# Designing a minibinder against a GNAT family acetyltransferase

The surface this binder covers has two parts. One is helical, with small hydrophobic side chains lying among glutamates. The other is a loop that exposes a valine, two tyrosines and a stretch of backbone, with an aspartate at either end. Both belong to an acetyltransferase of the GNAT family, and the binder is a 63-residue protein with three helices.

Target sequence: MGTSLAEIDVRHTAADSPEAAELLREYVTELVRRLQGSEPSSAEVDAAQAEQPNDDLTPPDGAFLLAYTAGRAAGCAGVRRLDTHTWELKRMFVRPSSRGLGVGRRLLEVAEEHARESGAETMVLDTRSDLIEARTLYAAHGYVEVSDYNGSVYADHWFAKLLT

Starting binder: PPPPYGFLEILLLKMAPSMPPEEFQEFYEFIARLSAGAEAGDDEKSPDDYRVARKMRRRIRQL

Computed backbone of the complex, before any changes:
Amino acid sequence: MGTSLAEIDVRHTAADSPEAAELLREYVTELVRRLQGSEPSSAEVDAAQAEQPNDDLTPPDGAFLLAYTAGRAAGCAGVRRLDTHTWELKRMFVRPSSRGLGVGRRLLEVAEEHARESGAETMVLDTRSDLIEARTLYAAHGYVEVSDYNGSVYADHWFAKLLT
Amino acid sequence: PPPPYGFLEILLLKMAPSMPPEEFQEFYEFIARLSAGAEAGDDEKSPDDYRVARKMRRRIRQL
Repeated sequence: MGTSLAEIDVRHTAADSPEAAELLREYVTELVRRLQGSEPSSAEVDAAQAEQPNDDLTPPDGAFLLAYTAGRAAGCAGVRRLDTHTWELKRMFVRPSSRGLGVGRRLLEVAEEHARESGAETMVLDTRSDLIEARTLYAAHGYVEVSDYNGSVYADHWFAKLLT
Repeated sequence: PPPPYGFLEILLLKMAPSMPPEEFQEFYEFIARLSAGAEAGDDEKSPDDYRVARKMRRRIRQL
């Protein structure tokens, strides 16, 4: 039994729960570090976190997911409805210590299944050019590059996938 | 509570020394429109907003 597949447990969780909040702050900290090329101050993370509200990652028109390996939180992802046919993946993050174990793939699979069960025909997302691991994950799972659909100043690439 | 787009303002201030005044004003007004939209619950962007976002994105990459 391989530890990566048998031990990755993905759960629906409130985005404001303590474990979710901790991971989301780590996500924002990494985002700011990459955007500015230096270690962020607490005030910079606070400001960036305020720009990244999680209110819409809540049922019925959204969800937040935590992944666990060996009983420890390893990563997260959120999804939200954009319109009748389209859901958006947000907040995809895997802790550095848990990378290379298939956590991102499992999060993506569960997020897509939730969106599909909720009526989505399309999943969209944006990402940065310097997040090569994330772009590789999306390409390997059938995502294709599309036009800028949201005007985000923090993203360089936009992707979409038909969920059928 | 923090302003809706306070980190974009921080980034704009970091870019300001190397920026023409007209471009700085353009980005400042763009951030103001984003903040007003967020407070009103309206995140729709015009074609000009997409153009300005592309320009700002290029400047941020140069940090």

Every structure and binding outcome here comes from computation rather than measurement. Each step edits the baseline, meaning the best design so far. Target residues are labelled as such, and all others are the binder's.

Step 1. What does F7N do? F7, in the first helix, rests against target V32, A47, A48, E51 and Y154, and its backbone hydrogen-bonds to target E51. Prediction: the variant binds far worse, and it cannot be placed reliably on the target. A small, polar asparagine probably cannot cover the largely hydrophobic patch beneath the ring.

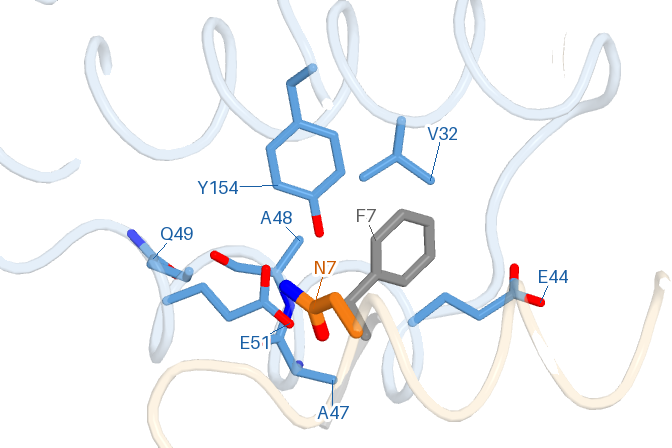
F7N laid onto the baseline's pose, with the old side chain gray, the new one orange and target residues, including V32, A48, E51 and Y154, blue. Only one of the repeated predictions is pictured each time, with dashes for its possible hydrogen bonds; a bond that most other predictions lack is treated as absent in the text.

Step 2. How do Y50H and R57A fare together in the third helix? Y50 lies along target residues D148 to G151 and hydrogen-bonds to the backbone of target Y149. R57 forms a salt bridge with target D148, bonds to the backbone of target S152 and A155, and leans on target W158. Prediction: binding is much worse. No dependable pose emerges, and either edit could have loosened the hold on the target's loop.

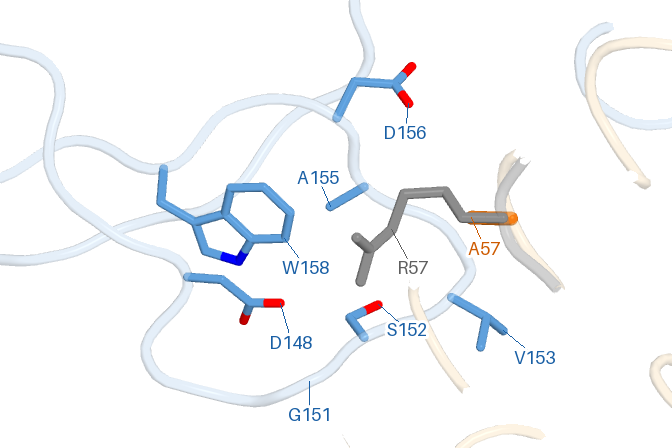
R57A overlaid on the baseline's pose, near target D148, S152, A155 and W158.

Step 3. What follows from L8Q? L8, in the first helix, touches target V153 and Y154 while its backbone bonds to target E51. Prediction: this design binds worse, with its placement uncertain. Glutamine can offer the same backbone bond, so the likely cost is a polar amide against a hydrophobic surface.

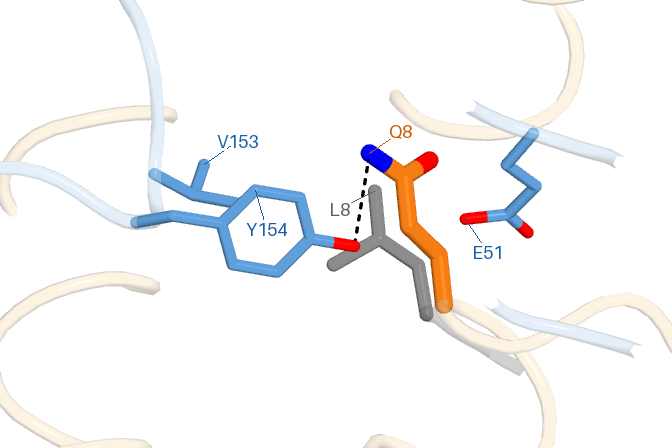
L8Q beside target E51, V153 and Y154.

Step 4. What about R57Q alone? This replaces the arginine that reaches target D148, S152, A155 and W158. Prediction: worse binding, without a trustworthy pose. Glutamine can still form hydrogen bonds, which suggests that arginine's charge, length or both matter here.

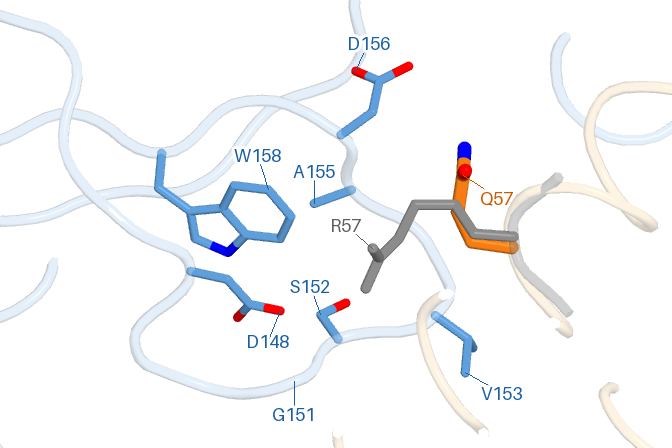
R57Q among target D148, S152, A155 and W158.

Step 5. What happens with P3F and F7M? P3, in the opening loop, only grazes target A50, while F7 covers the patch around target V32. Prediction: the pair binds worse. F3 finds no lasting partner, M7 keeps only target V32 and A48, and I60 loses touch with target V153. Methionine may be a poor substitute for a broad ring, though this step cannot separate the edits.

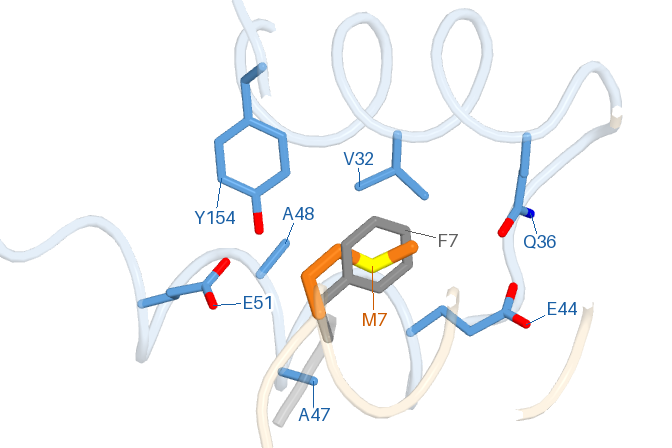
F7M with target V32, A47, A48, E51 and Y154.

Step 6. Does P4A make a difference? P4 sits in the opening loop, in faint contact with target E51. Prediction: the variant binds better, and P4A joins the baseline. Alanine touches that glutamate just as lightly, so the contacts do not explain the gain. Removing proline's ring may let the loop settle more comfortably.

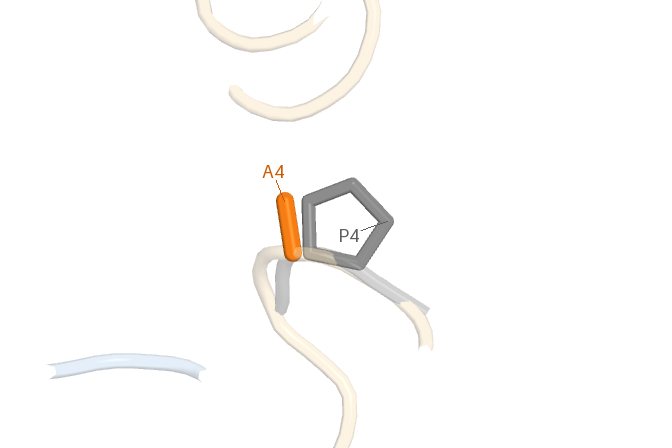
P4A, with no target residue near enough to draw.

Step 7. How does the binder respond to P3I with R57T? P3 now has no regular partner, while R57 retains its salt bridge to target D148 and its bonds to the target's loop. Prediction: it binds far worse, and no reliable complex forms in the model. Short, neutral threonine is the likelier culprit, given step 4, but P3I may contribute.

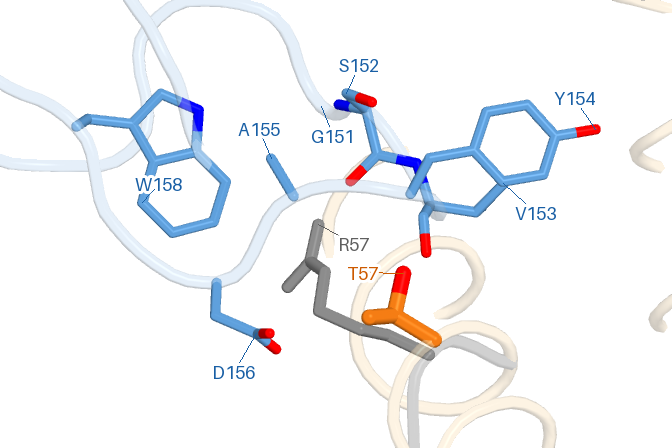
R57T superimposed on the baseline's pose, near target S152, A155, D156 and W158.

Step 8. What comes of E9Y? E9 lies in the first helix and makes no consistent contact with the target. Prediction: better binding, so E9Y is carried forward. Y9 has no steady partner either. Elsewhere, the backbone of G6 gains a bond to target E51, and P2 leaves target A50. The cause is unclear, though shedding a negative charge could help near an acidic surface.

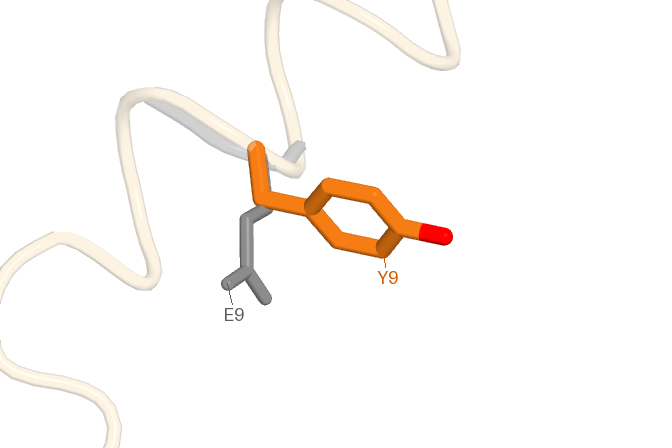
E9Y, with no target residue within drawing range.

Step 9. What do L8M and E39R do together? L8 contacts target V153 and Y154, with backbone hydrogen bonds to target E51 and Y154. E39, in the second helix, has no stable contact. Prediction: the design binds better, and both edits enter the baseline. M8 loses the bond to target Y154 but keeps the other contacts and also lies against target E51. P3 now meets target E51 and P53, and A4 gains a backbone bond to target A50, while G6 loses its bond to target E51. Methionine's flexibility, a less negative binder or both could be responsible.

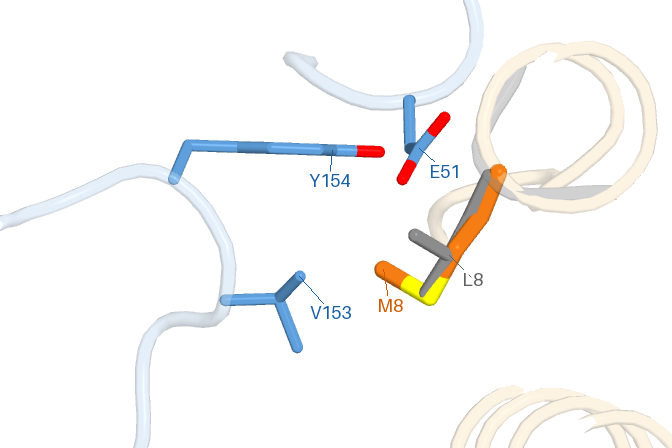
L8M next to target E51, V153 and Y154.

Step 10. Where do K14E and M56F lead? K14, in the first helix, touches target Q36 and forms a salt bridge with target E44. M56, in the third, rests on target V153. Prediction: binding becomes far worse. F56 still reaches that valine, but E14 puts a negative charge beside target E44, and the P3 and A4 contacts from step 9 disappear. Repulsion is a plausible cause, although the edits are not tested apart.

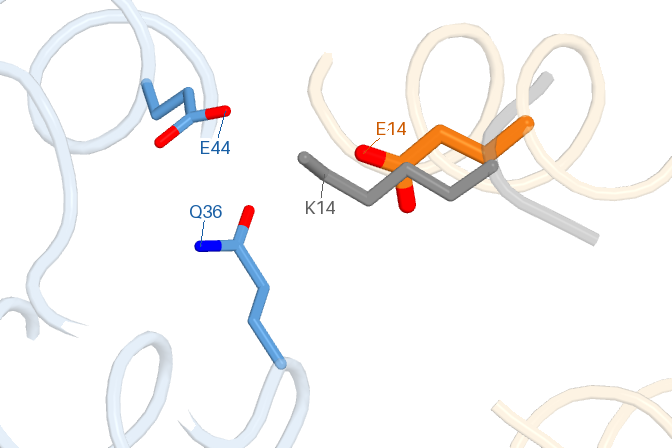
K14E alongside target Q36 and E44.

Step 11. What is the effect of Y50P? Y50 spans target D148 to G151 and, in this baseline, bonds to the backbone of target Y149 and N150. Prediction: the variant binds much worse. P50 holds no lasting contact, and the opening loop loses its step 9 gains, though G6 regains its bond to target E51. Losing the ring and hydroxyl probably hurts, and proline may also disturb the helix.

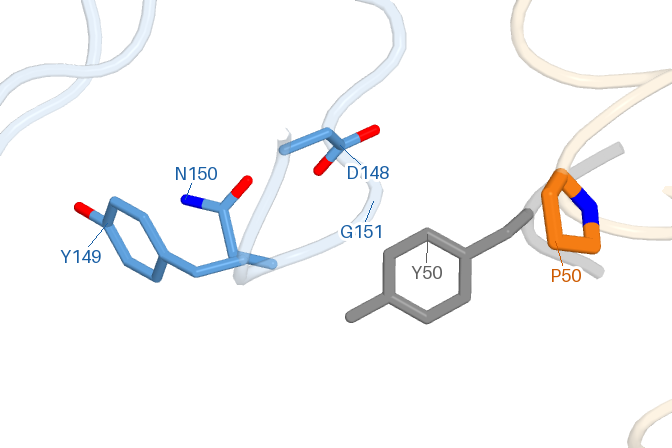
Y50P by target D148, Y149, N150 and G151.

Step 12. How does M8Y compare? M8 sits against target E51, V153 and Y154. Prediction: far worse binding. Tyrosine touches the same residues, and G6 and F7 even gain contacts, but hydrogen bonds from A4 to target E51 and from Y50 to target N150 are lost. The bulky ring may nudge the binder out of position.

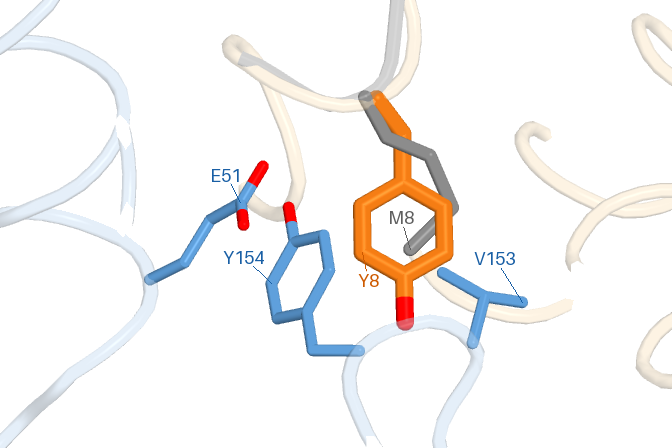
M8Y with target E51, V153 and Y154.

Step 13. What results from G6E plus A53H? G6, in the first helix, brushes target A47 and E51, and A53, in the third, sits against target G151. Prediction: this combination binds far worse and has no convincing pose. Both edits add bulk close to the target, and E6 adds negative charge near target E51, so either could be to blame.

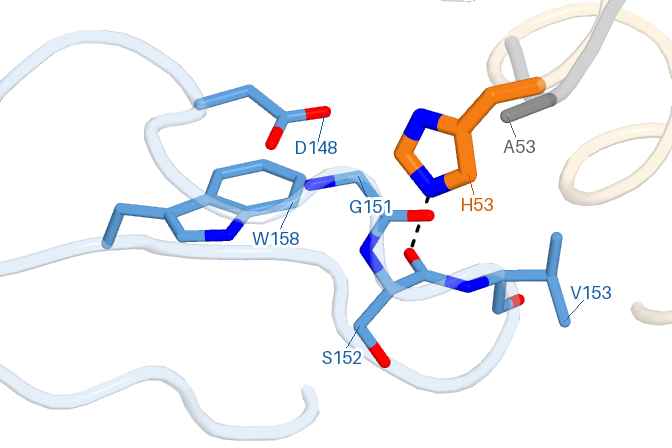
A53H near target D148, G151, S152 and V153.

Step 14. What about M8L with Y50F? M8 contacts target E51, V153 and Y154, while Y50 lies on the target's loop and bonds to its backbone. Prediction: the design binds worse. F50 covers the same residues without the hydrogen bonds. L8 keeps its backbone bond to target E51 but no longer nestles against it, and the step 9 contacts of P3 and A4 go. The missing hydroxyl and the shorter reach of leucine are both possible reasons.

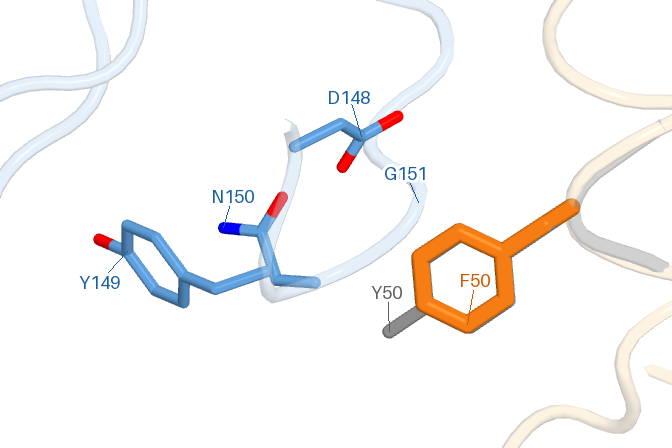
Y50F beside target D148, Y149, N150 and G151.

Step 15. How do Y5K and I60F play out? Y5, in the opening loop, leans on target E51, and I60, in the third helix, touches target V153. Prediction: binding is much worse. K5 only skims target A47 and forms no salt bridge. F60 reaches target V153 and Y154, while P3 and A4 lose their step 9 contacts. The opening loop may need tyrosine's support, or F60 may crowd the interface.

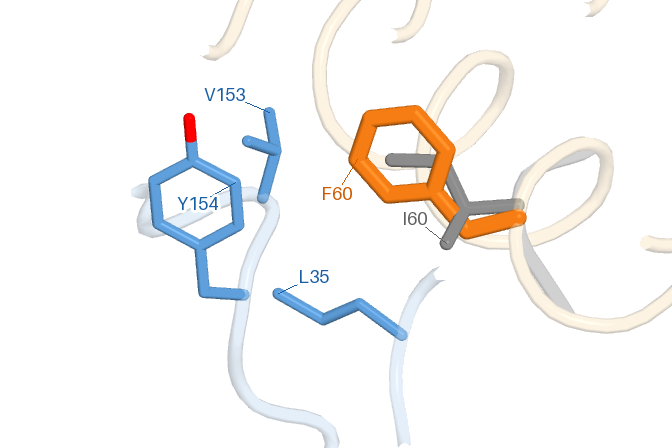
I60F with target L35, V153 and Y154.

Step 16. What does F7M do by itself? F7 now covers target V32, A47 and A48, with its backbone bonded to target E51. Prediction: the single edit makes binding far worse. M7 keeps the bond but loses target A47, and the opening loop gives up its step 9 contacts. Taken with step 1, this suggests that the patch favors the ring's shape as well as its hydrophobicity.

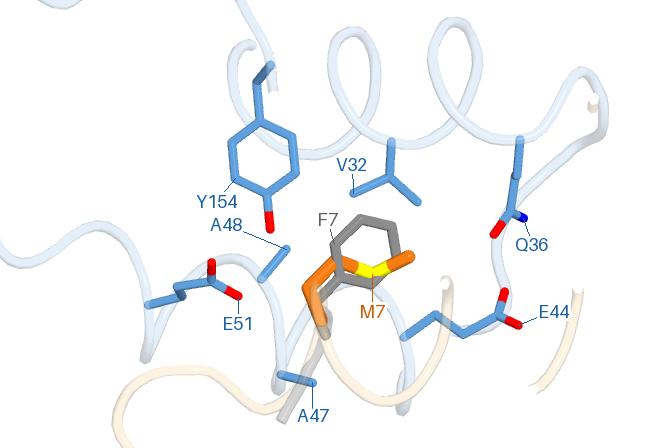
F7M among target V32, A47, A48 and E51.

Step 17. Does L11Q matter? L11, in the first helix, makes only glancing contact with target Q36 and Y154. Prediction: the variant binds far worse. Q11, F7 and I60 all meet target L35, and K14 hydrogen-bonds to target Q36, but the step 9 contacts of P3 and A4 vanish. The binder appears to shift, perhaps because leucine helps hold its helix in place.

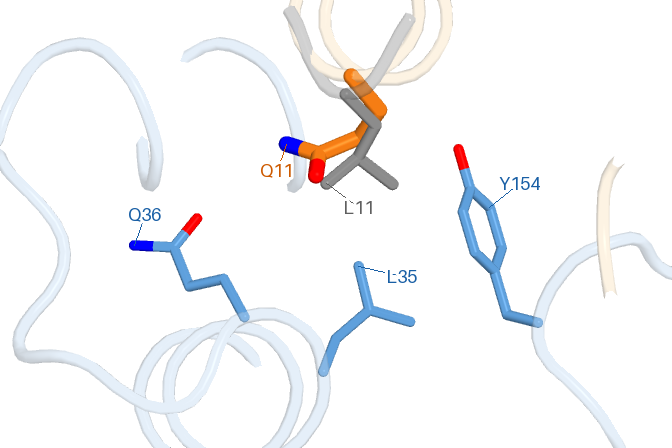
L11Q near target L35, Q36 and Y154.

Step 18. What happens when A4V accompanies A53M? A4 touches target A50 and bonds backbone to backbone with target A50 and E51, while A53 faces target G151. Prediction: much worse binding. M53 adds target V153 and F7 settles against target E51, but V4 loses the backbone bonds, P3 loses its contacts, and K45 no longer bonds to target N150. One or both sites probably have little room for a larger side chain.

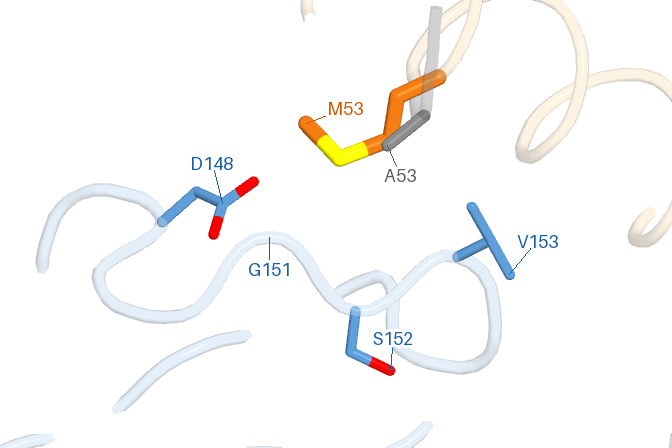
A53M beside target D148, G151, S152 and V153.

The best design is the one from step 9, carrying P4A, L8M, E9Y and E39R. It is predicted to bind far better than the starting design, with a confidently modelled interface.

Final binder: PPPAYGFMYILLLKMAPSMPPEEFQEFYEFIARLSAGARAGDDEKSPDDYRVARKMRRRIRQL

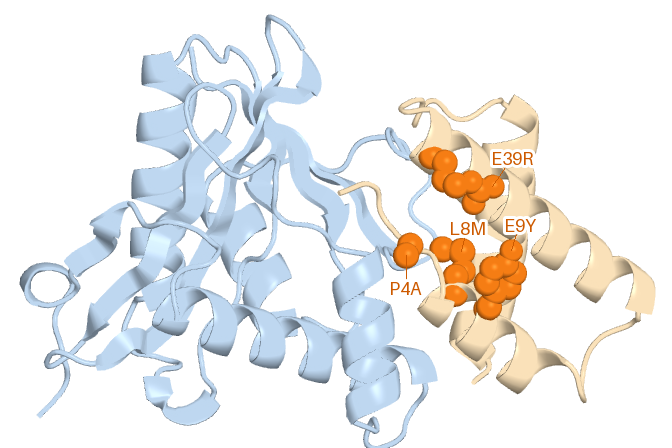
The final complex, with the target pale blue, the binder pale orange and the side chains that differ from the start as orange spheres.

So what does this target want? On its helical side, the predictions favor phenylalanine at binder position 7, over target V32, A47 and A48. Position 8 suits a medium-sized hydrophobic residue against target V153 and Y154, with methionine in the best design. Leucine is preferred to glutamine at 11 despite its light contact, and alanine to proline at 4, where the backbone pairs with the target's. The best design also keeps Y5 against target E51 and K14 paired with target E44.

Along the target's loop, the predictions favor arginine at 57 and tyrosine at 50, both of which combine close packing with hydrogen bonds to exposed backbone. F30, M56 and I60 surround target V153, and R61 pairs with target D156. A small residue seems preferable at 53, though that evidence comes only from paired edits.

The predictions argue against polar amides at 7, 8 or 11, methionine at 7, a bulky ring at 8, proline at 50 and shorter, neutral residues at 57. More tentatively, they favor keeping negative charge away from this acidic surface.